Client: The target is a bacterial YdhG-like domain-containing protein, and the site is a patch of loops, strands and helices. The binder is an antibody Fv.

Target: MTPPPPITDPGVAAVFQAYPEPLRERLLALRTLVYEAAPSPLTESLKWGQPAWRRTDGRGTTVRLDALKGVDGGHALYVHCQTSLVDTFRGLYGDQLRFEGDRAILLSLDQPAPREALAHCIGLALSYRT

Starting design: VH: QVQLVQSGAEVKKPGASVKVSCKASGYTFTDGATHWVRQAPGQGLEWMGRILHFIDYAKYAPRLQDRVTMTRDTSTSTVYMELSSLRSEDTAVYYCARPVTYISGYWGQGTTVTVSS VL: DVVMTQSPLSLPVTLGQPASISCKSSQSLSVDYKFNVLNWFQQRPGQSPRRLIYEISNRASGVPDRFSGSGSGTDFTLKISRVEAEDVGVYYCMQSLQAPRTFGQGTRLEIK

Computed backbone of the complex, before any changes:
Amino acid sequence: MTPPPPITDPGVAAVFQAYPEPLRERLLALRTLVYEAAPSPLTESLKWGQPAWRRTDGRGTTVRLDALKGVDGGHALYVHCQTSLVDTFRGLYGDQLRFEGDRAILLSLDQPAPREALAHCIGLALSYRT
Amino acid sequence: QVQLVQSGAEVKKPGASVKVSCKASGYTFTDGATHWVRQAPGQGLEWMGRILHFIDYAKYAPRLQDRVTMTRDTSTSTVYMELSSLRSEDTAVYYCARPVTYISGYWGQGTTVTVSS
Amino acid sequence: DVVMTQSPLSLPVTLGQPASISCKSSQSLSVDYKFNVLNWFQQRPGQSPRRLIYEISNRASGVPDRFSGSGSGTDFTLKISRVEAEDVGVYYCMQSLQAPRTFGQGTRLEIK
């Protein structure tokens, strides 16, 4: 697999640098997975202070990552809350992935990341018709 | 299908060290974590720490941090817990546990460690 | 460390009757996300522990629907609607919000 592009947005770089280990390494690995799942080039930025990706052509919706403050090893992948995406994910992966509301896949350092399920969910979000 | 098999019982003298292994059978060692929990005779459960599989990183209970080391060998799907400077209060059954999904996971059969003079 | 306090420590129950176990934390376990902060484990005599309840109220795989969990903040409860003989054992709550992860003292359920 091709390594992901280096982080060039100074705000995004600062956010990743602020994550404590080992959570920073996990979130960087998930960033790599975002690029692996992308159907086309992505623009990387901050949305609500969180690392965020959307197709550079403006299609699809935004995917975001962040740590869950106050939860040991907790982190999340976020999608746009005004979509049907999380309902779709629950139908496909409810026995593998944990969800919160209509906007989040909840993750933990305790469990293996189910890479195929996550990549598929990321791809669906980046390809979502708006 | 997945089993966590721990090493056998140990009898140790105070001041010695013990190293307990926990091997997964039935799948390749990958992501996730292994937790260690001990239970002294007639007592409750005590969390000792957690080691991650994807990176060599462990977090320990503060009261054990100076005496416990956890390591992993990805080539054999095995995790180790070593406890040094043993005391009689370290007599316990030691369990490894691996979460697999947010709703499932496995526990080892337990390893009895007896510390006596 | 977050201290988890269970009551009662000994719980004799008549077969077929309900049972209730309380677990209180020394500080709030409330977070914006209800992510795996409070678990219940069962340890049958001579066996390794197993998870019964995760995220306060969700049953783990293979756990009968007579087991239920509830609570928020600092107060949590495990209920068994109708106790069966196989339910004999020790029950532990555990918080996983902060390290070190900590267990309650255990509640020994016995058939009287």

Consultant: The structures are modeled, so every effect on binding is a prediction, not a measurement. Numbering is sequential along each chain, and residues without a chain label are the target's.

Client: What does heavy-chain G to N at position 32 do?

Consultant: The glycine lightly touches target L109 through P112. Replacing it is predicted to impair binding. Neighboring heavy-chain D31 loses its contacts with R26, P112 and A113, suggesting that a side chain here displaces the loop.

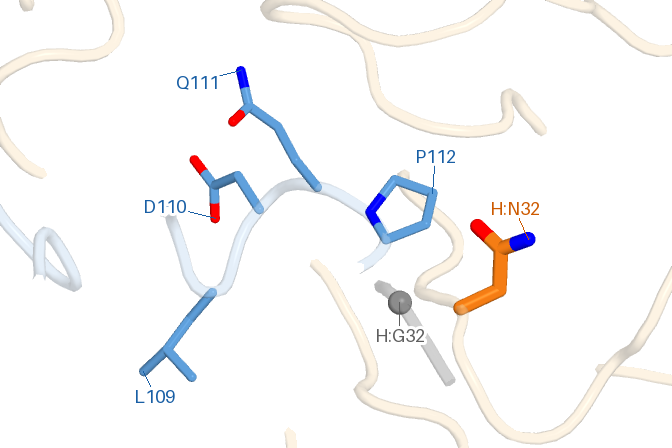
Heavy-chain G to N at position 32 near L109 through P112, with old side chains gray, new ones orange and target residues blue. These views use one predicted model apiece and draw its polar contacts as dashes; the text follows the consensus of the predictions, so the two can differ.

Client: And heavy-chain F to S at position 29 with P to H at position 99?

Consultant: The phenylalanine has no steady target contact, while the proline rests against D110 and Q111. The calculation favors the pair, which is carried forward. Histidine keeps the same partners and serine only grazes P112, so the contacts don't explain the gain.

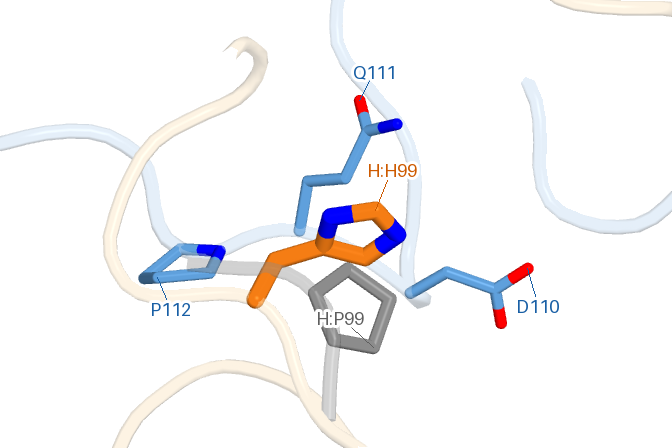
Heavy-chain P to H at position 99, with target D110, Q111 and P112.

Client: What about heavy-chain H to P at position 99, plus light-chain K to N at position 34 and N to S at position 36?

Consultant: The histidine meets D110 and Q111, the lysine sits near like-charged R98, and the asparagine brushes Q111. Predicted binding is about the same, so the best design so far stands. Heavy-chain A33 loses its backbone hydrogen bond to D110, perhaps offsetting any relief of charge repulsion.

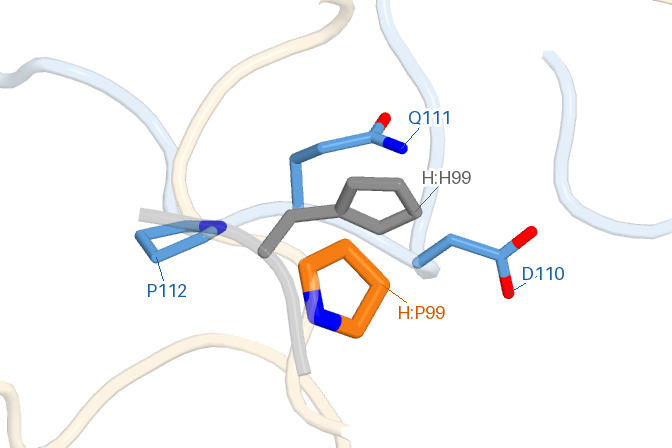
Heavy-chain H to P at position 99, with target D110, Q111 and P112.

Client: How does heavy-chain I to K at position 103 fare?

Consultant: This CDR-H3 isoleucine scarcely reaches target D95. The mutation is expected to enhance affinity and is kept. Lysine forms a salt bridge with D95, which probably suits that acid better than a hydrocarbon does, though some light-chain contacts also shift.

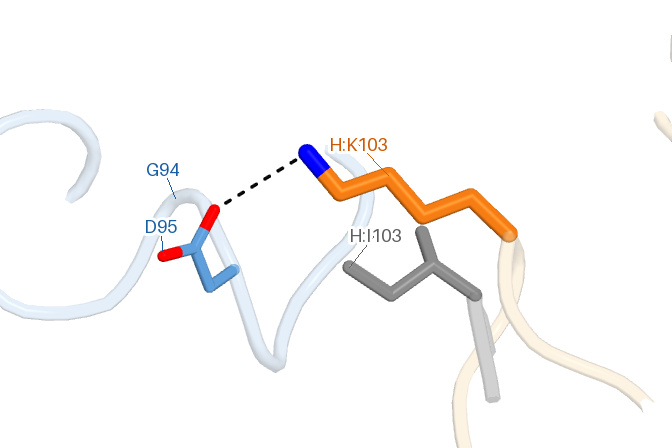
Heavy-chain I to K at position 103, with target G94 and D95.

Client: Suppose we make heavy-chain Y to R at position 102 and K to E at position 103?

Consultant: The tyrosine hydrogen-bonds to the G94 backbone and lies along Q96, L97 and R98, while the lysine pairs with D95. This candidate is less likely to bind, by the model. Arginine keeps those tyrosine contacts except Q96. Glutamate loses the salt bridge and puts acid beside acid, a plausible part of the cost.

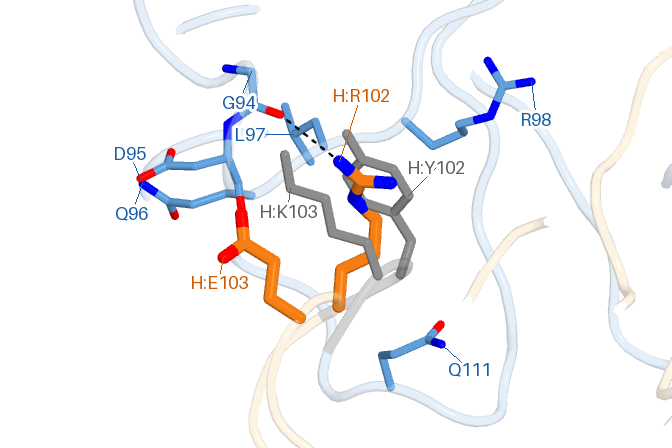
Heavy-chain Y to R at position 102 and K to E at position 103, near target G94 through R98.

Client: What of heavy-chain G to Q at position 32 with I to F at position 55?

Consultant: The glycine skims L109 through P112, and the isoleucine leans on E25. The pair is strongly disfavored by the calculation. No reliable bound arrangement emerges, so there are no contacts to read. Crowding at heavy-chain position 32 would fit the asparagine result, but either mutation could contribute.

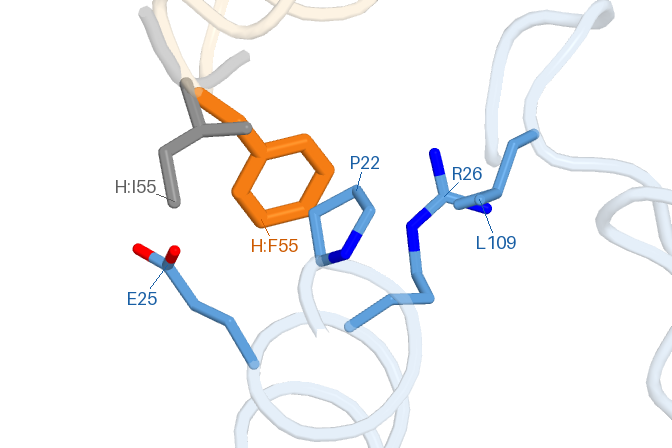
Heavy-chain I to F at position 55, with target P22, E25, R26 and L109.

Client: And heavy-chain A to H at position 33 and Y to L at position 57, with light-chain V to Y at position 31?

Consultant: The alanine sits against D110, backbone bonded to backbone. The tyrosine covers E21 and P22, and the valine touches V71. These mutations are expected to hurt badly. The model cannot place the antibody with confidence, so overcrowding beside D110 is only a guess.

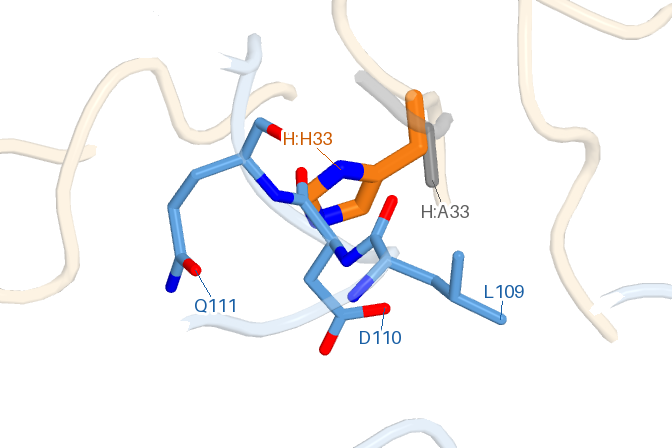
Heavy-chain A to H at position 33, laid onto the earlier design's pose, with target L109, D110 and Q111.

Client: What happens with light-chain A to Y at position 99?

Consultant: This CDR-L3 alanine just grazes D72. Tyrosine is predicted to impair binding severely. Yet it packs against D72, and light-chain F35 gains contact with V71 and G74, so the contacts leave the result unexplained.

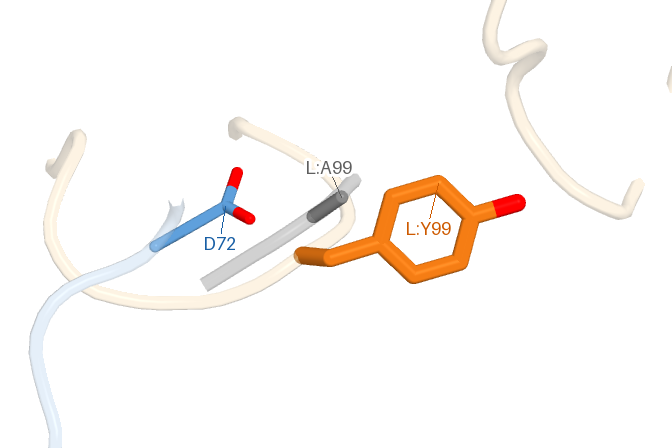
Light-chain A to Y at position 99, with target D72.

Client: How about heavy-chain L to W at position 52, with light-chain D to K at position 32 and R to H at position 101?

Consultant: The leucine lies against P22 and L109, the aspartate has no lasting target contact, and the arginine forms salt bridges with D72 and D110. This candidate is more likely to bind, by the model, and becomes the best design so far.

Tryptophan keeps the packing and adds hydrogen bonds to D110 and the L109 backbone. Histidine hydrogen-bonds to D72, and the new lysine finds no steady partner. The arginine's salt bridges vanish, as does the one from heavy-chain K59 to D72. A broad ring with a hydrogen-bond donor may suit this partly nonpolar, partly acidic patch, but no mutation's effect is isolated.

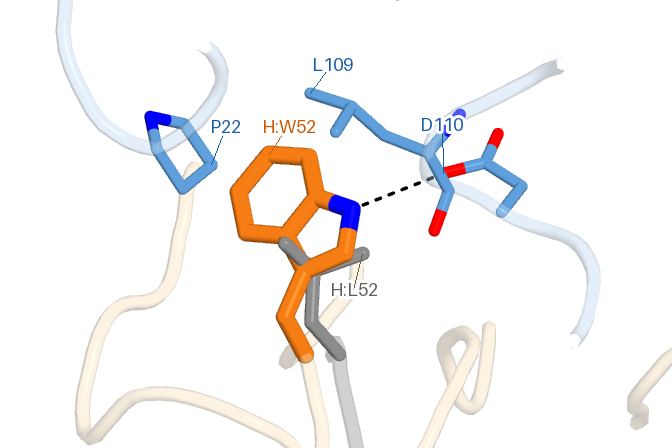
Heavy-chain L to W at position 52, with target P22, L109 and D110.

Client: What about heavy-chain F to L at position 54 and T to S at position 101, with light-chain L to S at position 97?

Consultant: The phenylalanine nestles among P22, E25, R26 and L109, and the threonine brushes D95 and Q111. The light-chain leucine touches V71 and shares a backbone hydrogen bond with D72. The combination is expected to reduce affinity sharply. Heavy-chain L54 merely grazes A29, and heavy-chain W52 loses its bond to D110. Light-chain S97 trades V71 packing for a hydrogen bond to the G70 backbone. Lost nonpolar packing is a likely cause.

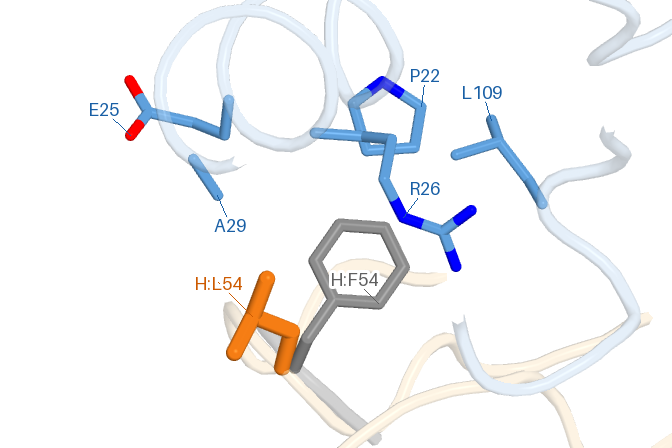
Heavy-chain F to L at position 54, with target P22, E25, R26, A29 and L109.

Client: And light-chain N to R at position 36?

Consultant: The asparagine now hydrogen-bonds to S108. The calculation is essentially indifferent, and the mutation is not kept. Arginine retains that bond, packs against V71 and S108, and forms a salt bridge with D110. The cost of confining a long, charged side chain may cancel those gains.

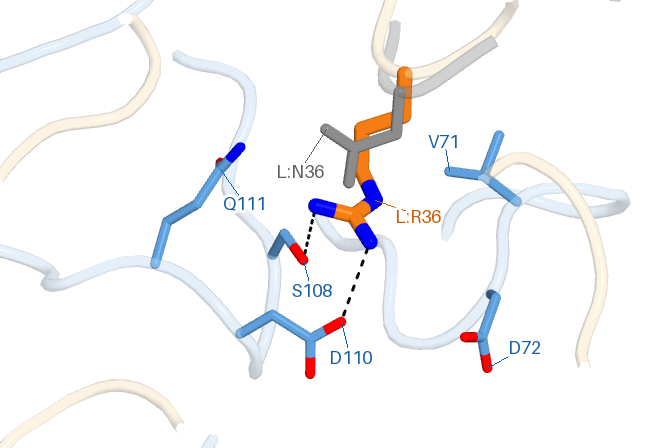
Light-chain N to R at position 36, with target V71, S108 and D110.

Client: What do heavy-chain F to V at position 54 and Y to K at position 57 do?

Consultant: Between them, these CDR-H2 rings cover E21, P22, E25, R26 and L109. Replacing them is expected to hurt. Valine makes no steady contact, lysine hardly reaches E21, and heavy-chain W52 loses its hydrogen bonds to the target. The rings may help seat the whole loop.

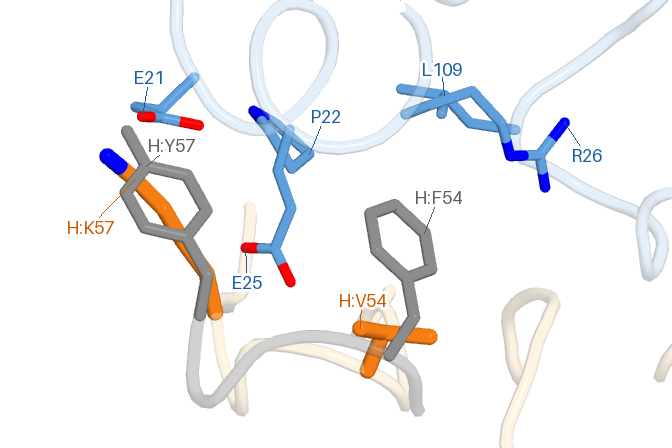
Heavy-chain F to V at position 54 and Y to K at position 57, with target E21, P22, E25 and R26.

Client: How does heavy-chain K to S at position 103 compare?

Consultant: The lysine packs against D95 and pairs with its charge. Serine is disfavored by the calculation. It loses hold of D95, and the bond from heavy-chain W52 to D110 also goes. This supports the inference that the salt bridge matters.

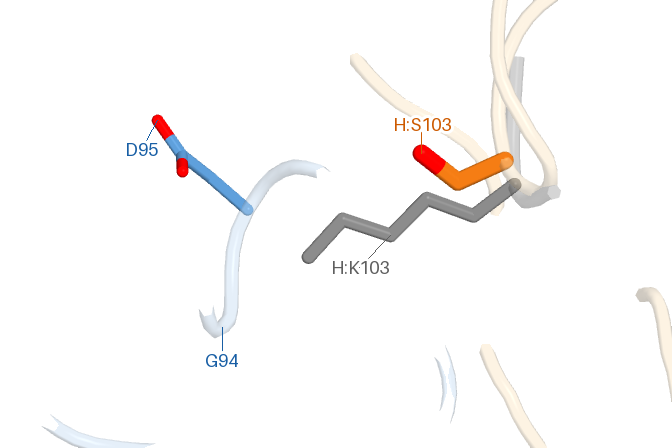
Heavy-chain K to S at position 103, with target G94 and D95.

Client: And heavy-chain G to W at position 32?

Consultant: The glycine lies close to R26 and L109 through P112. With tryptophan, the antibody is far less likely to bind, by the model. The ring meets P112, but heavy-chain D31 loses its R26 salt bridge and heavy-chain A33 loses its grip on D110. There seems to be little room for a side chain.

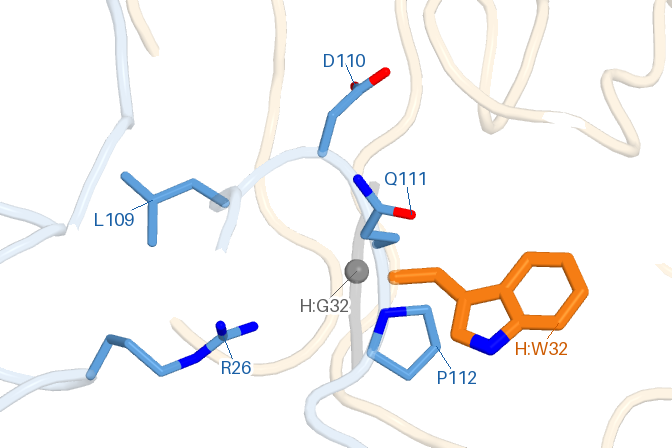
Heavy-chain G to W at position 32, with target R26 and L109 through P112.

Client: What of heavy-chain D to G at position 31, R to K at position 50 and F to H at position 54?

Consultant: The aspartate engages R26, P112 and A113, the arginine pairs with D72 and D110, and the phenylalanine contacts P22, E25, R26 and L109. Together the mutations are predicted to impair binding greatly. Lysine preserves the arginine's salt bridges, but glycine only brushes P112 and histidine only brushes E25. Those losses look the likelier causes, alongside a looser hold on D110 by heavy-chain A33 and W52.

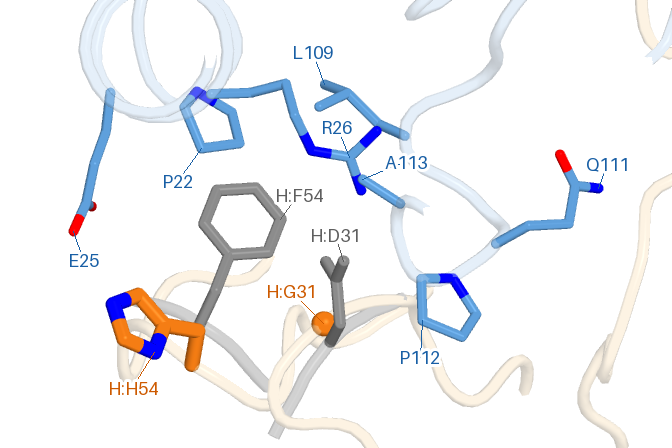
Heavy-chain F to H at position 54 and D to G at position 31, with target E25, R26, P112 and A113.

Client: How about heavy-chain W to L at position 52, F to Y at position 54 and H to A at position 99?

Consultant: The tryptophan engages P22, L109 and D110, the phenylalanine spans P22, E25, R26 and L109, and the histidine meets D110 and Q111. This candidate is expected to reduce affinity. Leucine packs without the hydrogen bonds, tyrosine keeps only E25, and alanine only Q111. Any of these losses could contribute.

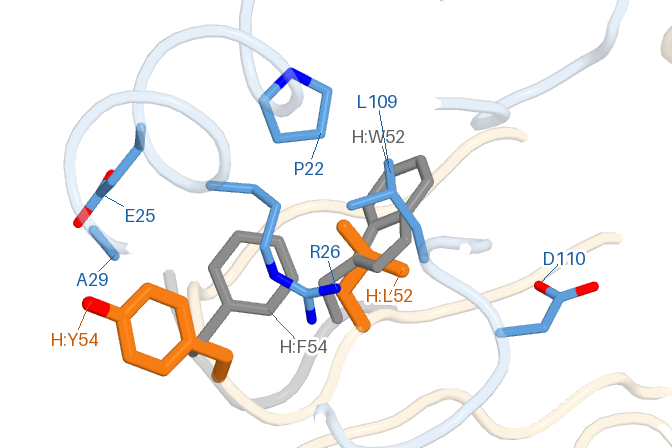
Heavy-chain W to L at position 52 and F to Y at position 54, with target P22, E25, L109 and D110.

Client: Which design comes out best overall?

Consultant: It carries heavy-chain S29, W52, H99 and K103 with light-chain K32 and H101. By the model, it is far more likely to bind than the starting design, and its interface is confidently predicted.

Final design: VH: QVQLVQSGAEVKKPGASVKVSCKASGYTSTDGATHWVRQAPGQGLEWMGRIWHFIDYAKYAPRLQDRVTMTRDTSTSTVYMELSSLRSEDTAVYYCARHVTYKSGYWGQGTTVTVSS VL: DVVMTQSPLSLPVTLGQPASISCKSSQSLSVKYKFNVLNWFQQRPGQSPRRLIYEISNRASGVPDRFSGSGSGTDFTLKISRVEAEDVGVYYCMQSLQAPHTFGQGTRLEIK

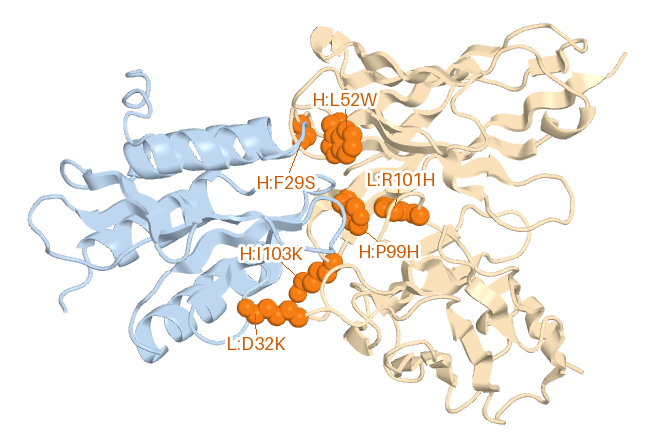
The final complex, with the target pale blue, the binder pale orange and side chains that differ from the start as orange spheres.

Client: So what does this target want from a binder?

Consultant: The predictions favor polar partners around target D110, supplied by heavy-chain H35, R50, W52 and the heavy-chain A33 backbone. They favor aromatic packing around P22 and L109 from heavy-chain W52, F54 and Y57. Charges are best matched locally, with heavy-chain K103 facing D95 and heavy-chain D31 facing R26. Heavy-chain Y102 and light-chain F35 and E55 surround target R98, while light-chain L97 and H101 hold the loop at V71 and D72.

The predictions argue for glycine at heavy-chain position 32 and against tyrosine at light-chain position 99. Every candidate replacing heavy-chain F54 is also disfavored, although each carries other mutations. Extra contacts alone do not ensure better predicted binding, especially when added bulk disturbs existing ones.